# Side-chain requirements of a minibinder against a Paenibacillus SH3 domain

The surface covered by the binder consisted of several loops and an adjoining strand of a variant SH3 domain-containing protein from Paenibacillus. The target sequence may represent only one domain of that protein. Structures and binding outcomes alike were predictions drawn from modelled interfaces, and none was measured.

Target sequence: MKQYKVVYPHLSNYPDPIVLAIGDVVIYGREDTEFPNWIFCEAIHSKKRGWVPKQILSKPTEENKATVLAHYSAYELTVTPGMLVEKEFELNEWSFVHTTHGEKGWVPNRVLVIRLGENDHIKRSKREVRTYDNNV

Starting minibinder, 79 residues: SGEESFKEAKEELREAKEELPEGYTLEVVVFILDEEGFIKRVKQMEAPKEDIEEVMEELVEIYEEDPSLDAVVVIRGIQ

Computed backbone of the complex, before any changes:
């Protein structure tokens, strides 16, 4: 796992986040204008609402219903500059991370920078990106 | 459950690869889920035919290493 340092604060906005299991049905709502590919959904069973990554939703029917393809929690992690986190995965400009104390949740990518080790010195210009999705 | 999901994921990729015009790429997301359904790995790509074939081979290897996993492929579009 890669370690990141928090450089901007993020305050969690949802104390009771939407939580979804595989096979749950949601009402497929609007797409977020700030972060593309986040869909505002309402879970039919619980009536909870929240932002869900488009990738974990089936194609919506003509009645705007979609099936959940992976277990999901919308819980956002409150973080402050200087905190260290490990990124588990990312979707749509947000990362699902955990702290050194084991707390997990979403933070926007913009609050994170990769923490360079003593041997991870040097990028030659602006960020050079290999487009590999290397998972261990 | 894992065997069936990996077979379905591979078949969906094979069909999409065959329909993909030359010079175009497939926008695809691959989820690897644990047996409880939580995301363990995500691979998101814009893939030409050659890269799709590599993903299909990778799915075989992932399943052989841990048959308890599930795979879900989501085709987002063609570019």
């Amino acid at each position: 796992m890669k370690q990141y340092k928090v450089v901007y604060p993020h305050l969690s906005n949802y104390p009771d986040p939407i939580v979804l299991a595989i096979g749950d049905v949601v009402i497929y709502g609007r797409e977020d204008t700030e972060f593309p590919n986040w869909i505002f959904c309402e879970a039919i069973h619980s009536k909870k609402r929240g932002w869900v990554p488009k990738q974990i939703l089936s194609k919506p029917t003509e009645e705007n219903k979609a099936t959940v393809l992976a277990h999901y929690s919308a819980y956002e992690l409150t973080v402050t500059p200087g905190m260290l986190v490990e990124k588990e995965f990312e979707l749509n400009e947000w990362s699902f991370v955990h702290t050194t104390h084991g707390e997990k949740g979403w933070v926007p990518n913009r609050v994170l920078v990769i923490r360079l080790g003593e041997n991870d010195h040097i990028k030659r210009s602006k960020r050079e990106v290999r487009t590999y999705d290397n998972n261990v | 459950s894992g065997e069936e999901s990996f077979k379905e994921a591979k078949e969906e990729l094979r069909e999409a690869k065959e329909e993909l015009p030359e010079g175009y790429t497939l926008e695809v997301v691959v989820f690897i889920l644990d047996e409880e359904g939580f995301i363990k790995r995500v691979k998101q790509m814009e893939a030409p035919k050659e890269d799709i074939e590599e993903v299909m081979e990778e799915l075989v290897e992932i399943y052989e290493e841990d048959p308890s996993l599930d795979a879900v492929v989501v085709i987002r579009g063609i570019q």

In the starting model, V29 and F31 on the binder's first strand lay against target Q55, with F31 also reaching target I56. The following binder loop met target H71 through E36, G37 and F38, and target A70 and F89 through I39. On the binder's second strand, V42 touched target F89 and Q44 hydrogen-bonded to target Q55. Each variant was made from the running best and compared with it.

## 1. Q44L

Q44L replaced the second-strand glutamine that hydrogen-bonded to target Q55. Checked in silico, it looked like a downgrade, and the starting design remained the running best. The variant could not be placed on the target with confidence. A leucine side chain cannot form hydrogen bonds, so the mutation probably deprived Q55 of a polar partner.

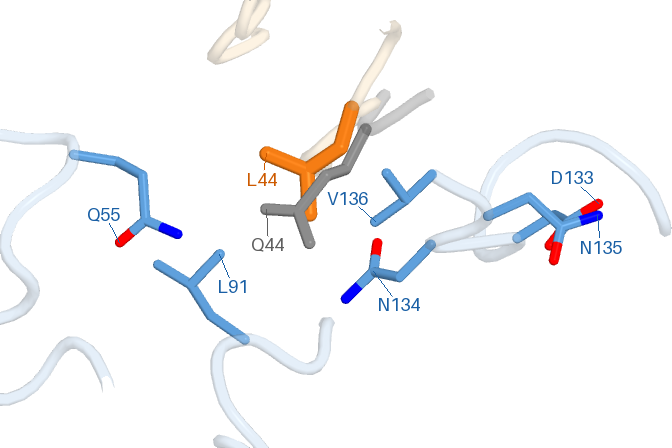
Q44L near target Q55, L91 and D133 to V136, with the old side chain in gray, the new one in orange and target residues in blue. The close-ups each come from a single predicted structure, whose polar contacts are dashed; the text counts only contacts that most of the models share.

## 2. E36K

E36K reversed the charge of a binder loop residue whose backbone hydrogen-bonded to target H71. Under this mutation, predicted affinity went up, and the variant became the running best. The lysine only grazed H71, so direct contacts did not explain the gain. Removing the negative charge may have helped.

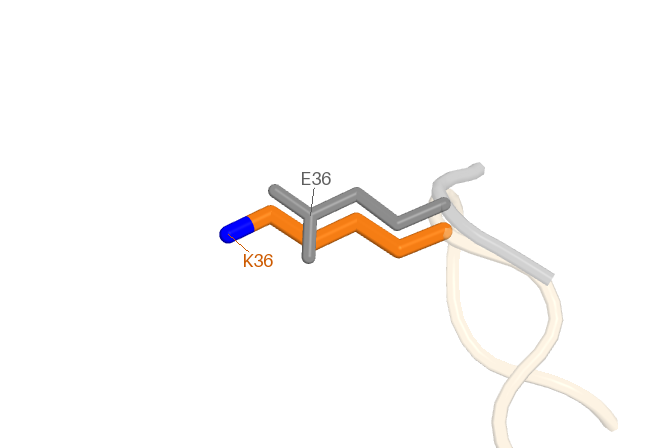
E36K, with no target residue close enough to be drawn.

## 3. Y24S

Y24S removed an aromatic ring from a binder loop position that had no persistent contact with the target. Applied to this binder, it was predicted to be neutral for binding and was not retained. Serine likewise stayed clear of the target, which probably explained the tolerance. Elsewhere, binder F31 gained contact with target L91, while binder Q44 lost its hydrogen bond to target Q55.

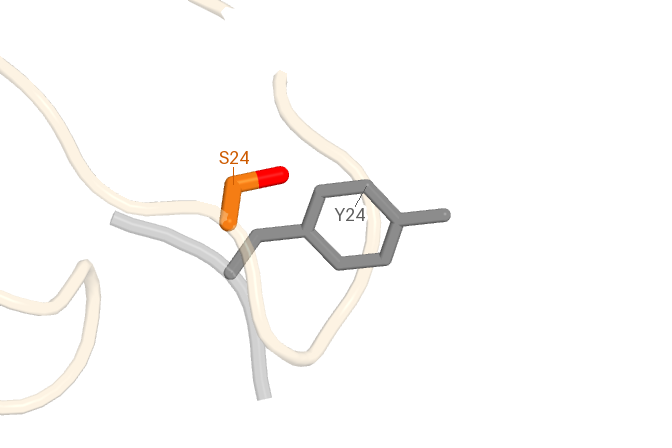
Y24S, with no target residue near enough to appear.

## 4. F31L

F31L exchanged the first-strand phenylalanine, which rested on target Q55 and I56, for a smaller aliphatic residue. The prediction made it a likely large improvement, and it joined E36K in the running best.

The binder shifted, and L31 settled against target I56 and L69. Binder I39 also reached I56, binder V42 moved from target F89 to Q55, and binder R76 hydrogen-bonded to the backbone of target L57. Removing the rigid ring plausibly let the binder fit this hydrophobic patch more closely.

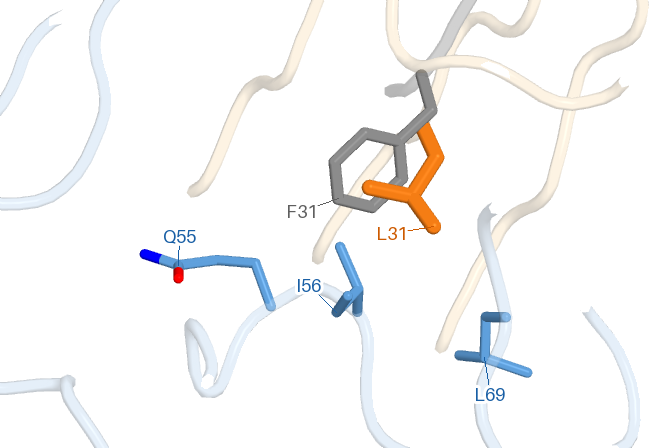
F31L beside target Q55, I56 and L69.

## 5. I39W

I39W enlarged the binder loop residue that sat against target I56, A70 and F89. Tested computationally, it looked like a severe downgrade and was discarded. No reliable binding arrangement emerged, so new contacts could not be assigned. The broad indole ring was probably a poor match for the space that isoleucine had occupied.

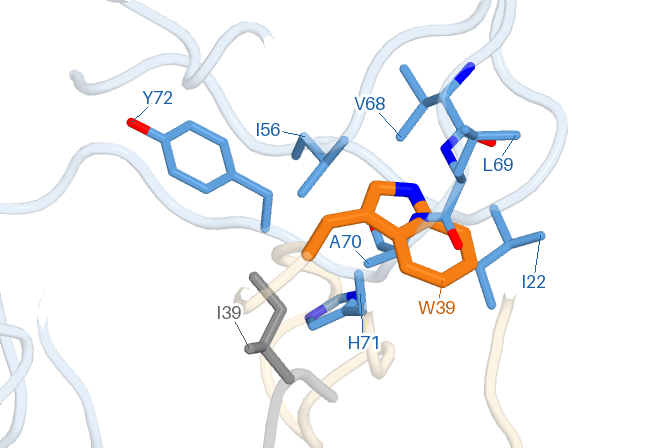
I39W laid onto the earlier design's pose, among target I22, I56 and V68 to Y72.

## 6. V29L

V29L lengthened the first-strand side chain that touched target Q55. With this mutation, modelled affinity fell sharply, and valine was kept. Leucine still met Q55, but the binder moved: its L31 lost target I56 and L69, and its I39 lost I56, although its V42 regained target F89. The extra length seemed to displace the binder from the hydrophobic patch.

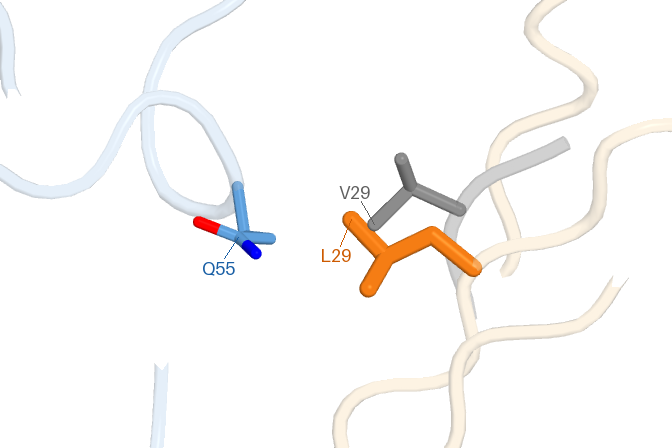
V29L beside target Q55.

## 7. V29P

V29P put proline in place of the same valine next to target Q55. In this binder, the mutation was predicted to have little effect on binding, and the running best stood. Proline preserved the Q55 contact, while binder E27 formed a salt bridge with target K54 and binder V74 reached target L69. Its compact ring apparently fitted, although the added contacts brought no clear benefit.

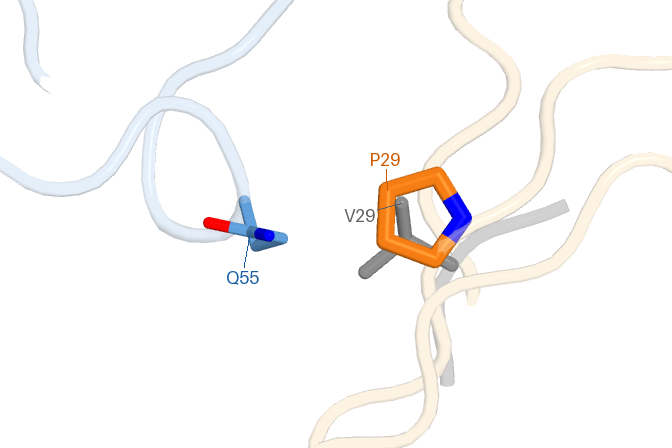
V29P next to target Q55.

## 8. L33D

L33D introduced an acid at the first-strand leucine that lay against target A70. By the computation, it was likely a major setback, and it was dropped. Aspartate made only glancing contact with target I22, L69 and A70. A short, charged side chain was probably unable to cover these nonpolar residues and costly to withdraw from water.

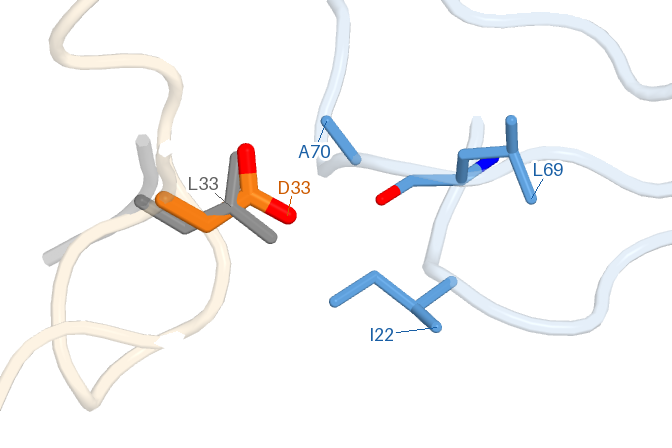
L33D with target I22, L69 and A70.

## 9. V29Y

V29Y placed an aromatic side chain where binder V29 contacted target Q55. Examined in silico, it appeared to be a downgrade and was not carried forward. Tyrosine hydrogen-bonded to Q55 and lay against both Q55 and target L91. However, binder L31 lost target L69, binder I39 lost target I56, and binder V42 traded target Q55 for F89. The local gains apparently failed to repay the disturbance to neighbouring contacts.

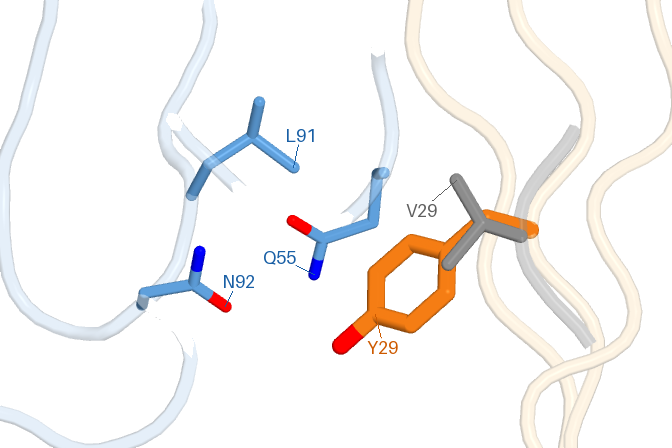
V29Y near target Q55, L91 and N92, with the old binder laid onto the new pose.

## 10. L33P

L33P substituted proline for the binder leucine covering target A70. Under this change, computed affinity dropped steeply, leaving the running best as it was. Proline made no lasting target contact, and the binder repositioned. Its V42 moved to target F89 and N134 and its V74 met target Q55, but its L31 and I39 lost target L69 and I56, respectively. Proline probably lacked the necessary reach and, having no backbone amide hydrogen, may also have distorted the strand.

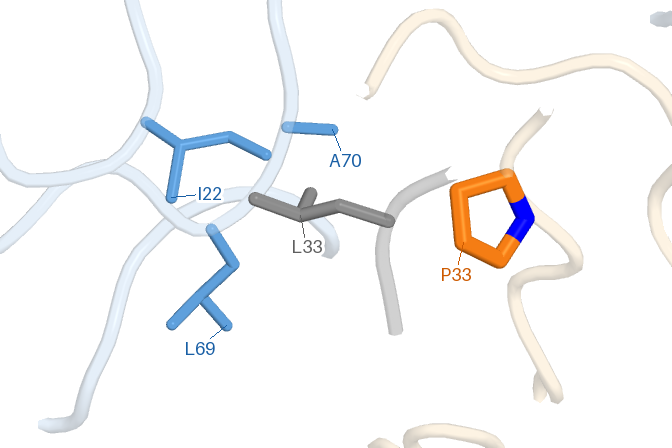
L33P with target I22, L69 and A70.

## 11. Q44D

Q44D changed the binder glutamine bonded to target Q55 into a shorter, acidic residue. Applied to the running best, it was predicted to benefit binding and was carried forward with F31L/E36K. Aspartate kept the hydrogen bond and also nestled against Q55, although binder R76 lost its bond to the backbone of target L57. A short hydrogen-bond acceptor plausibly suited the Q55 amide by allowing a closer fit.

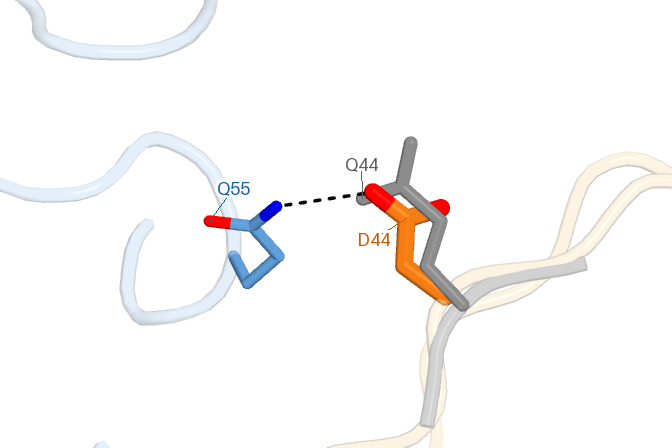
Q44D beside target Q55.

## 12. I39L

I39L moved the branch point of the binder side chain touching target I56, A70 and F89. It was likely a large setback for predicted binding, and isoleucine stayed. The model gave no dependable placement for the variant. Because the two residues are isomers of similar hydrophobicity, the result suggested that shape mattered, particularly branching at the β-carbon.

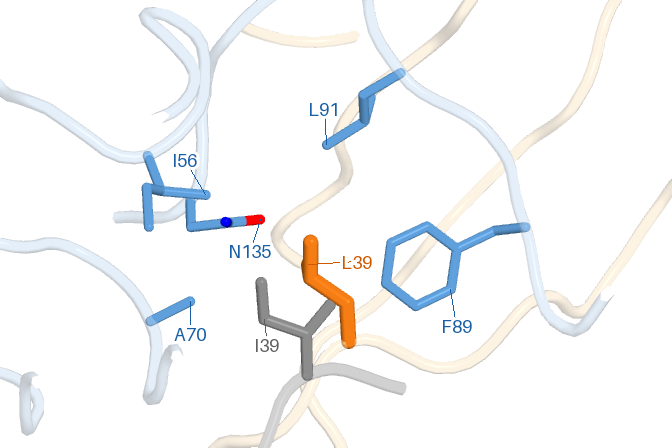
I39L among target I56, A70, F89, L91 and N135.

## 13. V29M

V29M replaced the binder valine adjoining target Q55 with a long, flexible side chain. Assessed computationally, it looked like a step down and was set aside. Methionine maintained the Q55 contact, and binder R76 gained a hydrogen bond to the backbone of target K54. These contacts did not account for the decline, although it agreed with the earlier results for larger residues here.

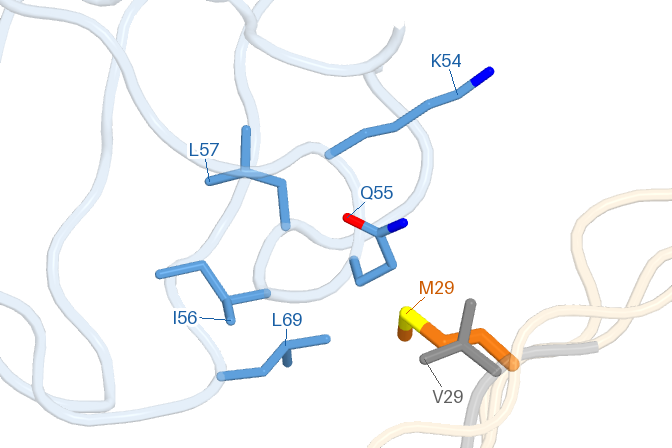
V29M near target K54 to L57 and L69.

## 14. K36S

K36S removed the positive charge from the binder loop residue that, in the current model, bonded to target H71 through its backbone. Expected affinity held steady under the mutation, and lysine was retained. Serine made the same backbone bond, while binder R76 gained one to the backbone of target K54. The earlier benefit of E36K thus probably owed more to losing glutamate than to gaining lysine.

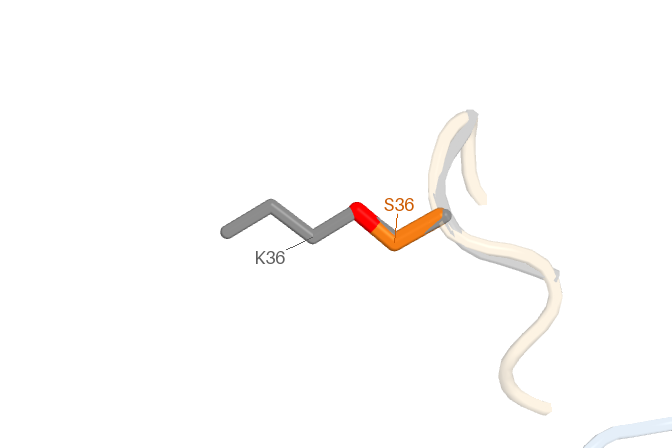
K36S, with no target residue within drawing distance.

## 15. L33Y

L33Y installed an aromatic residue in place of the binder leucine on target A70. In this design, it was predicted to be strongly detrimental to binding and was rejected. Tyrosine touched target I22 and A70 and hydrogen-bonded to the backbone of target L69, while binder V74 and R76 also gained interactions. The contacts left the loss unexplained, though accommodating the bulky, partly polar side chain may have been costly.

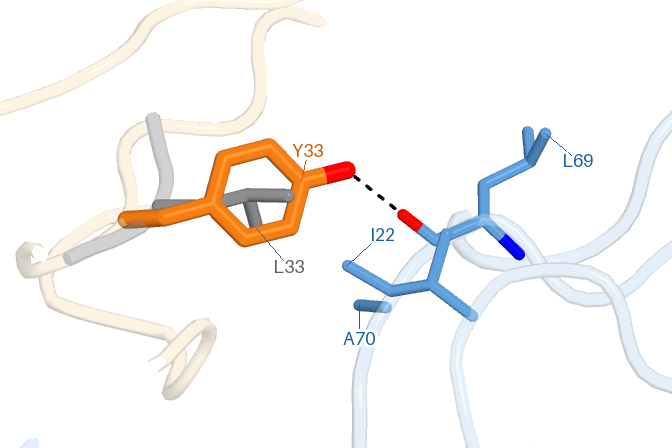
L33Y with target I22, L69 and A70.

## 16. I39V

I39V shortened the binder isoleucine that met target I56, A70 and F89. According to the prediction, it was likely a wash, and it was not adopted. In a shifted pose, valine kept only the F89 contact, and binder R76 came to rest against target K54. Valine shares isoleucine's β-branching, which may explain why it was tolerated where leucine and tryptophan were not.

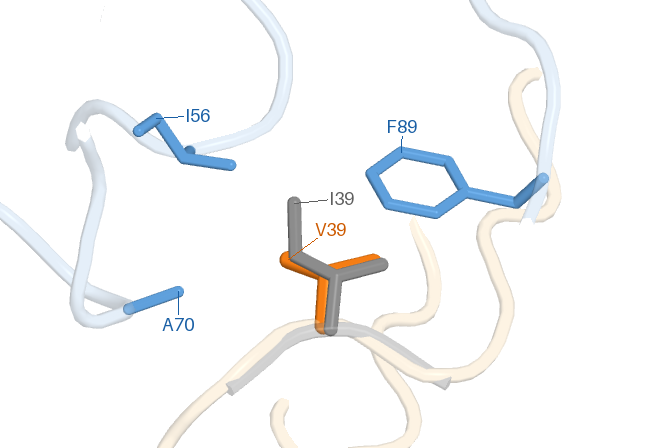
I39V near target I56, A70 and F89, with the old binder laid onto the new pose.

## The resulting design and the preferences of the target

The best design overall carried F31L/E36K/Q44D and was predicted to bind far better than the starting design, with a confidently modelled interface.

Final sequence: SGEESFKEAKEELREAKEELPEGYTLEVVVLILDEKGFIKRVKDMEAPKEDIEEVMEELVEIYEEDPSLDAVVVIRGIQ

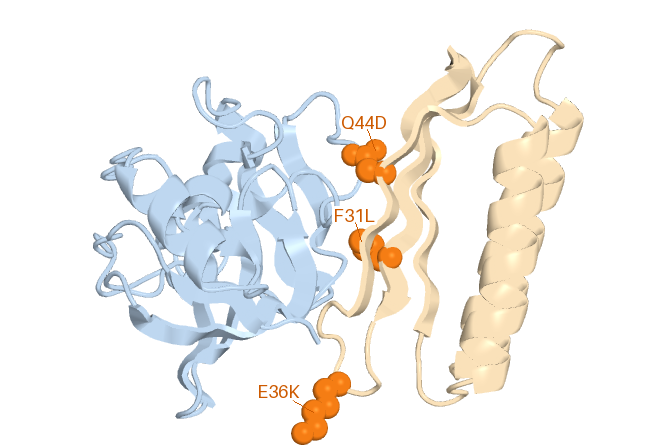
The whole final complex, with the target in pale blue, the binder in pale orange and side chains that differ from the start as orange spheres.

The predictions favored closely fitting aliphatic side chains over the target's hydrophobic patch of I56, L69, A70 and F89. Leucine was much preferred to phenylalanine at binder position 31, and to aspartate, proline or tyrosine at position 33. Binder position 39 favored β-branched isoleucine or valine, whereas leucine and tryptophan carried heavy penalties.

Around target Q55, the models favored a compact valine or proline at binder position 29 and a hydrogen-bonding side chain at position 44, where aspartate was the best tried. Target H71 was engaged by binder F38 and the backbone of residues 36 and 37; of these, only position 36 was varied, and lysine or serine appeared preferable to glutamate. The predictions argued against enlarging binder positions 29, 33 and 39, even where a larger residue made additional contacts with the target.